Side-chain replacements in a nanobody designed against a phage Gp13 family protein

The target was a phage Gp13 family protein from Gammaproteobacteria, possibly a single domain of it: MLTVRRATAEDAVDMAPRLRQADLRELQAVGRKDPLESLLVGVNSPDPCYVAVDAQDKPQIIWGTCPSDEPYLGYVWMMATDAIKDHWVQILRETRPYLARIREHYRVLANAVHAENKVHIRWLKWAGFTFLSEFEHNGHRFYEFAKLIPLEGR

The starting binder was a nanobody, numbered here sequentially along its chain: QVQLVESGGGMVQPGGSLRLSCAASGFTSKYYVDSWVRRAPGKGPEWVSTINSDGSKIYYADSVKGRFTISRDNAKNTLYLQMNSLKPEDTALYYCARFDFGSFGIRYKSHWGQGTQVTVSS

This is the structural model for those sequences.
């Protein structure tokens, strides 16, 4: 069972050499040669960043948002080790609470996902994201996705 | 055009201090992460320190903690690295990097300076 806490830069350092292959391929497809670079950029975002750790406090899943130039739009991101498949049911169960935490700052959550990153695509569909289009970059196919967050209860 | 220009490198004796500067120009992004990355002869890049655009999150490599301080002057759009208690193993080409958050996805754009040489020797 994984427990969730705020991520630190030390979690990014620990996790970078252990990323699952689909995440590494996605980083390579956008021209990133150093996974630590991407993790440090994400963790150092002004937005909250979370990490799921095992019983040994070992980071296995890290996620959050990064701001865009538009205050209503946030870029959601996630990277994981292979442990994500061993905890899939827990991750799906806990998605709604954590998505609600991040989205309270934004009206749109969006990003692009590598077409072969099947675990992320399945998670995005479960979380209610709409797939808008596809594009090619560096010979790799990507899907653009978004989730609109209407104002409620006012 | 965006540009990063490092300065402040040079030769110094062990135990000495240097202050590196990185002047940024042409950037329009509101959110970004700035970093100092060094490359010693025959070695791969080492992430020395990182600071986000509002200064609320800072990272230091263990090899420099307590000796180096990253800072930024937003009025001058300049990033600094104060390096104290320098050791021969700090000898490297020091790069300034900016990772800004673009309008599409988690596609930060990476921008790099040309580097400034720091040499620590007696």
């Amino acid at each position: 069972m994984l427990t969730v806490r705020r991520a630190t830069a030390e979690d990014a350092v620990d996790m970078a050499p252990r990323l699952r292959q689909a995440d590494l391929r996605e980083l390579q497809a956008v021209g990133r040669k150093d996974p630590l670079e991407s993790l440090l950029v994400g963790v150092n975002s002004p937005d909250p960043c979370y990490v799921a750790v095992d019983a040994q406090d070992k980071p296995q899943i890290i996620w959050g948002t990064c701001p865009s130039d538009e205050p209503y739009l946030g870029y959601v991101w996630m990277m994981a080790t292979d442990a994500i498949k061993d905890h899939w049911v827990q991750i799906l169960r806990e998605t709604r609470p954590y998505l609600a935490r991040i989205r309270e700052h934004y009206r749109v959550l969006a990003n692009a996902v590598h077409a072969e990153n099947k675990v992320h695509i399945r998670w995005l569909k479960w979380a209610g994201f709409t797939f808008l289009s596809e594009f090619e970059h560096n010979g790799h196919r990507f899907y653009e996705f978004a989730k609109l967050i209407p104002l409620e209860g006012r | 055009q965006v540009q990063l220009v490092e300065s402040g490198g040079g030769m110094v004796q062990p135990g000495g201090s240097l202050r590196l500067s990185c002047a940024a120009s042409g950037f329009t992004s509101k959110y970004y992460v700035d970093s100092w990355v060094r490359r010693a002869p025959g070695k791969g890049p080492e992430w020395v320190s990182t600071i986000n655009s509002d200064g609320s999150k800072i990272y230091y490599a263990d090899s420099v903690k307590g000796r180096f301080t990253i800072s930024r002057d937003n009025a001058k759009n300049t990033l600094y690295l104060q390096m104290n208690s320098l050791k021969p193993e700090d000898t490297a080409l020091y790069y300034c990097a900016r990772f800004d958050f673009g309008s599409f996805g988690i596609r930060y754009k990476s921008h790099w300076g040309q580097g400034t040489q720091v040499t620590v020797s007696s």

All structures and effects on binding described here were computed, and should be read as plausible estimates rather than measurements.

The first variant carried S110E in CDR3, where the serine made only slight contact with target Arg32. The calculation disfavored it relative to the starting design, which remained the reference. No reliable complex was obtained, so the cause was uncertain, although repulsion by target Glu37 was one possibility.

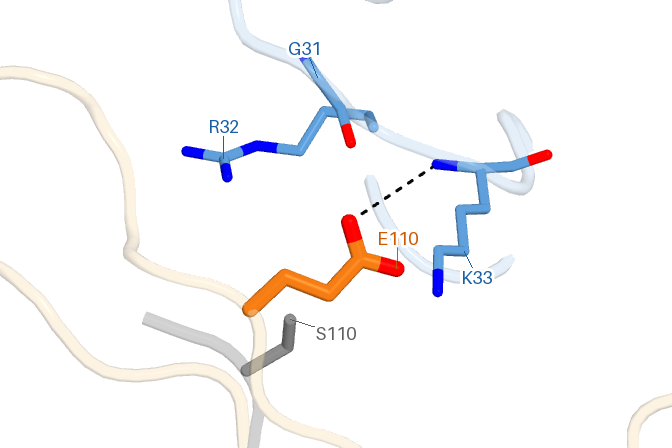
S110E beside target Gly31, Arg32 and Lys33, with the old side chain in gray, the new one in orange and target residues in blue. Dashes in these pictures mark polar contacts in a single prediction; the discussion ignores those that don't recur across predictions.

R107H replaced a CDR3 arginine that grazed target Val30, Arg32 and Ala112. The replacement was predicted to be harmless but no help, and the reference was kept. The histidine packed against Val30, a contact that apparently added little by itself.

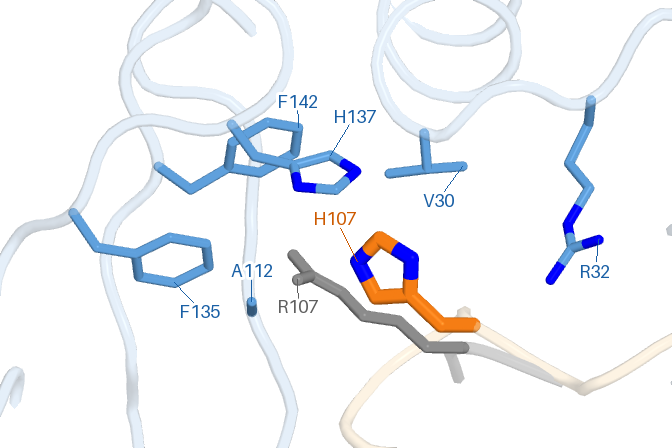
R107H among target Val30, Arg32, Ala112, Phe135, His137 and Phe142.

F99G/S103F/K109V altered CDR3, where Phe99 lay against target Glu37 and Val41, while Ser103 and Lys109 lightly touched target Tyr75 and Arg32, respectively. By the model, this variant was far less likely to bind. It could not be placed confidently on the target. Exchanging a ring for glycine may have removed packing and loosened the loop, but the effects of the three replacements could not be separated.

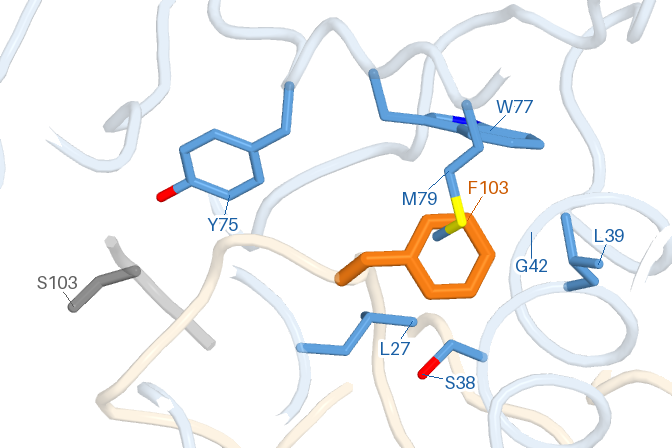
S103F, with the variant laid onto the reference pose, near target Leu27, Ser38, Tyr75 and Trp77.

G102Y introduced a ring at a CDR3 glycine that skimmed target Ser68 and Tyr75. It was strongly disfavored by the calculation, and no dependable binding orientation emerged. The position may have lacked room for tyrosine, or the loop may have needed a backbone conformation that glycine adopts most easily.

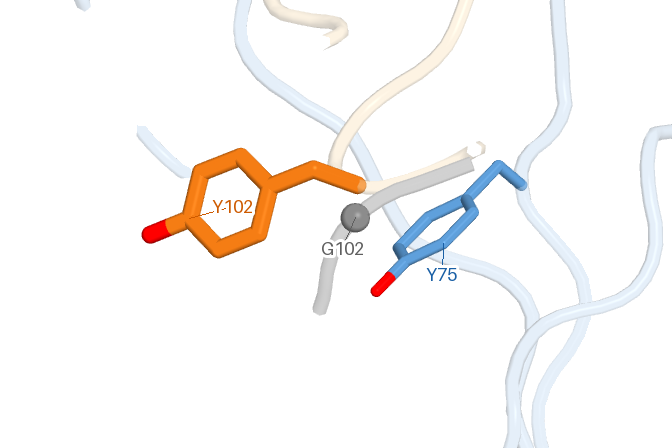
G102Y next to target Tyr75.

K57V changed a CDR2 lysine that hydrogen-bonded to the backbone of target Val43, Ser45 and Asp47 and rested on Asn44 and Ser45. The model predicted considerable harm and gave no trustworthy complex. These target residues lay at the end of a helix and in the following loop, where exposed carbonyl oxygens can accept an ammonium group. A valine side chain could supply neither the charge nor the hydrogen bonds, which probably accounted for the loss.

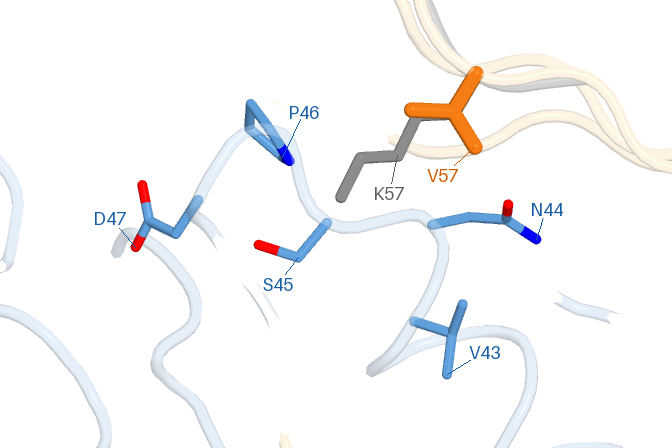
K57V beside the target segment from Val43 to Asp47.

In K109I, isoleucine took the place of the CDR3 lysine that only just reached target Arg32. Binding became much less likely in the model, which could not settle on a placement. So marginal a contact did not explain the result, though a β-branched residue might have altered the shape of the loop.

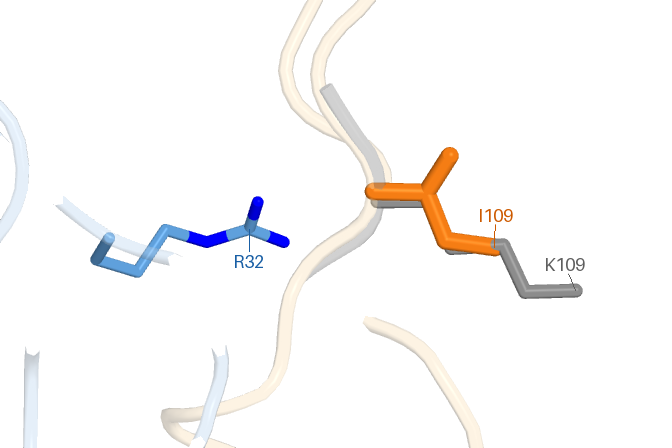
K109I near target Arg32.

K57Y put tyrosine in place of the lysine bonded to the backbone of target Val43, Ser45 and Asp47. The calculation heavily disfavored this variant and left its position on the target unresolved. Together with K57V, this suggested that neither hydrophobic bulk nor a hydroxyl could stand in for a flexible, positively charged donor.

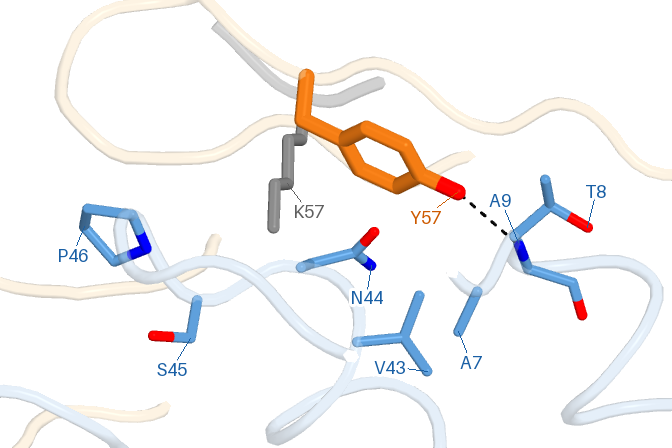
K57Y with target Ala7 to Ala9 and Val43 to Pro46.

T50H replaced a CDR2 threonine in glancing contact with target Asn44. It was predicted to be very harmful, with no convincing arrangement of the two proteins. Binder Val33, Asn52 and Lys57 also converged on Asn44, so an imidazole ring may have been too large for the remaining space.

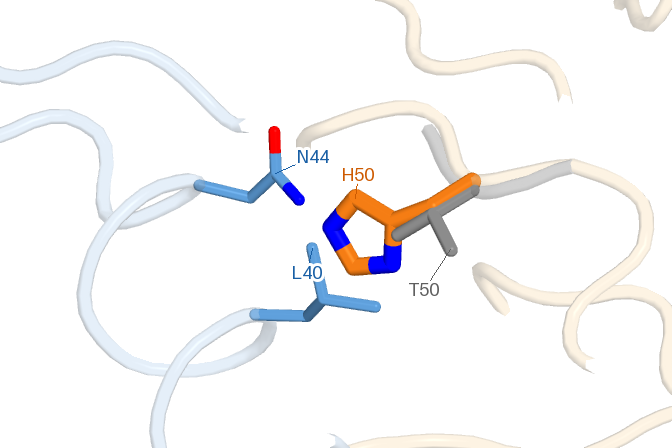
T50H, with the variant laid onto the reference pose, near target Leu40 and Asn44.

N52S/S103F/Y108L spanned CDR2 and CDR3. Binder Asn52 hydrogen-bonded to the backbone of target Asn44, and Ser103 brushed target Tyr75. Binder Tyr108 formed hydrogen bonds with target Arg32, Glu37 and Ser38 and packed against these residues and Val41. The combination was far less likely to bind, by the model, and its contacts could not be assigned. Loss of the polar interactions at binder positions 52 and 108 was a plausible cause, but none of the replacements was tested alone.

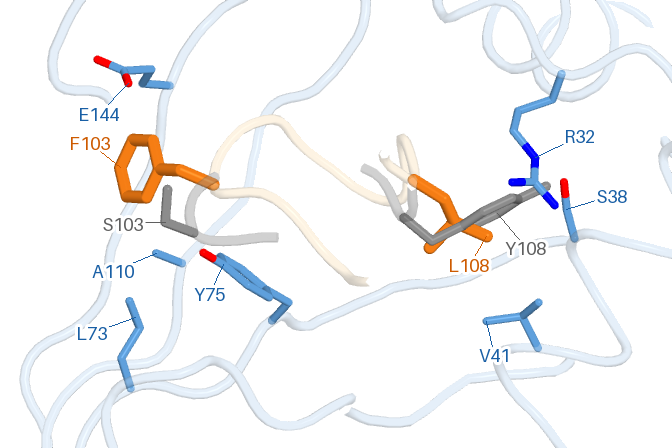
Y108L and S103F with target Arg32, Ser38, Val41, Tyr75 and Glu144.

S103R/Y108W/S110D changed the same tyrosine, along with the serines at the fringes of target Tyr75 and Arg32. The calculation was essentially indifferent, and the reference stayed unchanged. Binder Arg103 packed against target Tyr75 and Asn111 and formed a salt bridge with Glu144. Binder Trp108 kept the backbone hydrogen bond to target Arg32 and much of the packing, but lacked the tyrosine's other hydrogen bonds. Binder Asp110 paired with target Arg32 while approaching the like charge of Glu37. Elsewhere, binder Phe101 gained contact with target Pro46, and binder Phe104 with target Ser38 and Trp77. Gains and losses may have roughly canceled.

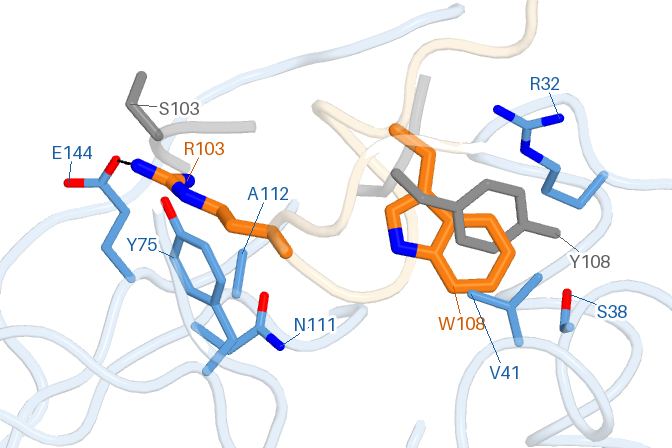
Y108W and S103R with target Arg32, Ser38, Val41, Tyr75, Asn111 and Glu144.

F101Y added a hydroxyl to a CDR3 ring that sat against target Val41 and Cys66. This variant was strongly favored by the calculation and became the reference. The tyrosine retained both contacts, also packed against target Ser45 and Pro67, and hydrogen-bonded to the backbone of Val41 and Ser45. The likely advantage was that the hydroxyl satisfied polar main-chain groups beside a hydrophobic patch without sacrificing the fit of the ring.

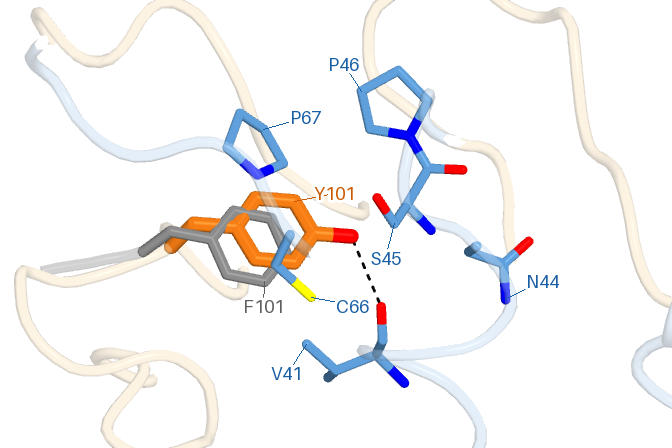
F101Y among target Val41, Asn44, Ser45, Pro46, Cys66 and Pro67.

S110E was then made in the reference containing Tyr101, in which Ser110 had no consistent target contact. The predicted harm was large, and the complex could not be modeled with confidence. No lost contact accounted for this. A negative charge near target Glu37 remained a possible cause, although the shorter aspartate had been tolerated in a combination where it paired with target Arg32.

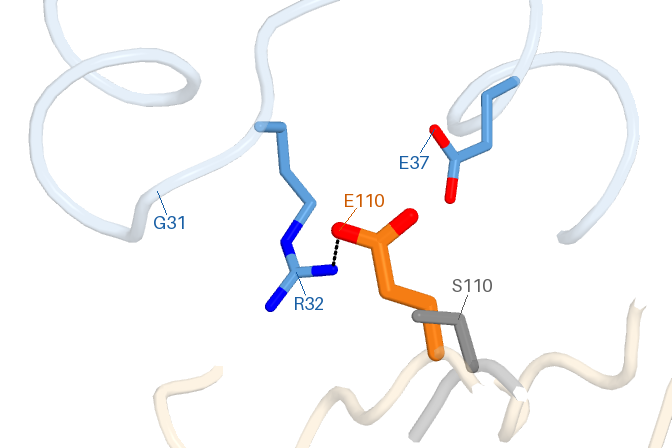
S110E with target Gly31, Arg32 and Glu37.

F99Y/S103G/R107F was applied to the same reference. There, binder Phe99 packed against target Glu37 and Val41, Ser103 leaned on target Tyr75, and Arg107 had no persistent partner. By the model, the variant was more likely to bind, and all three replacements were carried forward. Binder Tyr99 kept the existing packing, Gly103 largely withdrew from target Tyr75, and Phe107 settled against target Val30, Phe135, His137 and Phe142. Binder Phe104 gained contacts with target Tyr75 and Asn111, while framework Trp47 exchanged its hydrogen bond to target Asp34 for packing. A phenyl ring plausibly suited the largely aromatic patch better than arginine or histidine, and glycine may have let the neighboring Phe104 approach the target. The benefit could not, however, be assigned to any one replacement.

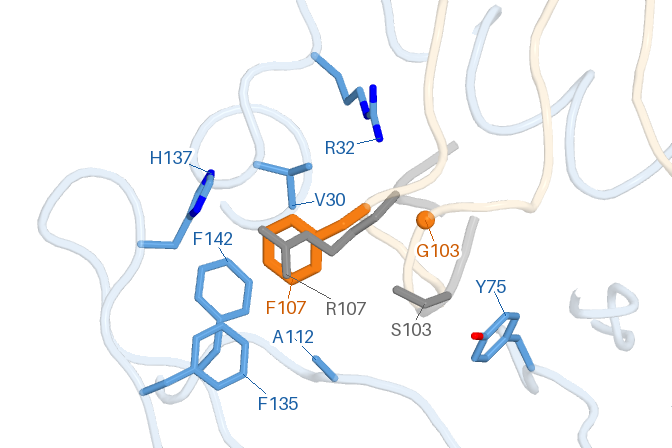
R107F and S103G with target Val30, Tyr75, Phe135, His137 and Phe142.

T50V exchanged a hydroxyl for a methyl group at the CDR2 threonine, which in the updated reference hydrogen-bonded to target Asn44. The replacement was predicted to be helpful, and this variant became the reference. Valine packed against Asn44 instead, and binder Tyr101 lost its hydrogen bond to the backbone of target Ser45. Given the result with histidine, a compact shape seemed to matter more here than polarity, perhaps because a methyl group is easier to bury than a hydroxyl.

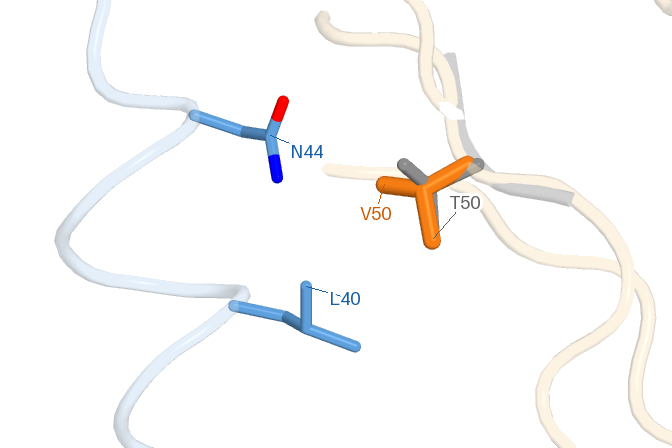
T50V beside target Leu40 and Asn44.

In N52Y/G103E/Y108T, the replaced asparagine had contacted target Asn44 and bonded to its backbone, and the glycine had grazed target Tyr75. The replaced tyrosine had lain across target Arg32, Glu37, Ser38 and Val41, hydrogen-bonding to all but the valine. The calculation strongly disfavored the variant, and it was not retained. Binder Tyr52 packed against target Pro46 instead of Asn44, Glu103 scarcely engaged target Tyr75, and Thr108 kept only the backbone hydrogen bond to target Arg32. Among other shifts, binder Tyr31 lost its packing against target Pro46, and binder Tyr99 traded contact with target Glu37 for a hydrogen bond to Arg32. The weakened contacts with the target helix probably contributed, although the replacements were again not separable.

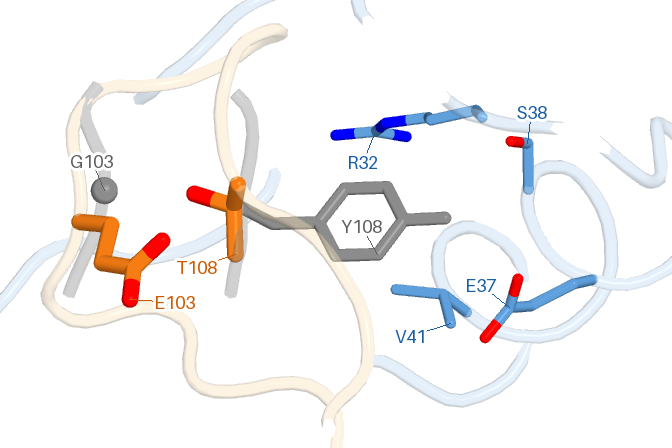
Y108T and G103E with target Arg32, Glu37, Ser38 and Val41.

The best design overall carried T50V/F99Y/F101Y/S103G/R107F and was, by the model, far more likely to bind than the starting nanobody. Its interface was confidently predicted, and its sequence was: QVQLVESGGGMVQPGGSLRLSCAASGFTSKYYVDSWVRRAPGKGPEWVSVINSDGSKIYYADSVKGRFTISRDNAKNTLYLQMNSLKPEDTALYYCARYDYGGFGIFYKSHWGQGTQVTVSS

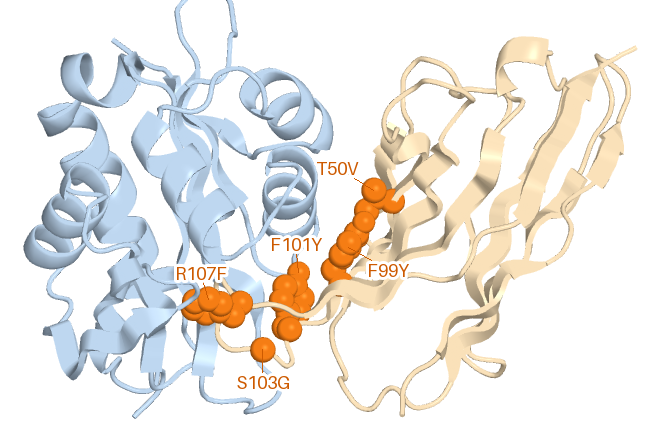
The final complex, with the target in pale blue, the binder in pale orange and the side chains that differ from the start as orange spheres.

Taken together, the predictions favored a binder that covered the target helix from Glu37 to Asn44 with aromatic rings and offered hydrogen bonds to the backbone at its end. The clearest preferences on the binder were tyrosine at position 101, which combined packing with a backbone hydrogen bond, and lysine at 57. Position 50 was best served by compact, nonpolar valine against target Asn44. Evidence from combined replacements also supported Asn52, a large aromatic residue at 108, and Phe107 against the target patch of Val30, Phe135, His137 and Phe142, accompanied by binder Tyr99 and Gly103. The predictions argued against valine or tyrosine at binder position 57, histidine at 50, tyrosine in place of Gly102, isoleucine in place of Lys109 and glutamate at 110. Several of these positions had little contact with the target, so a sparse contact was no assurance that the model would tolerate a replacement.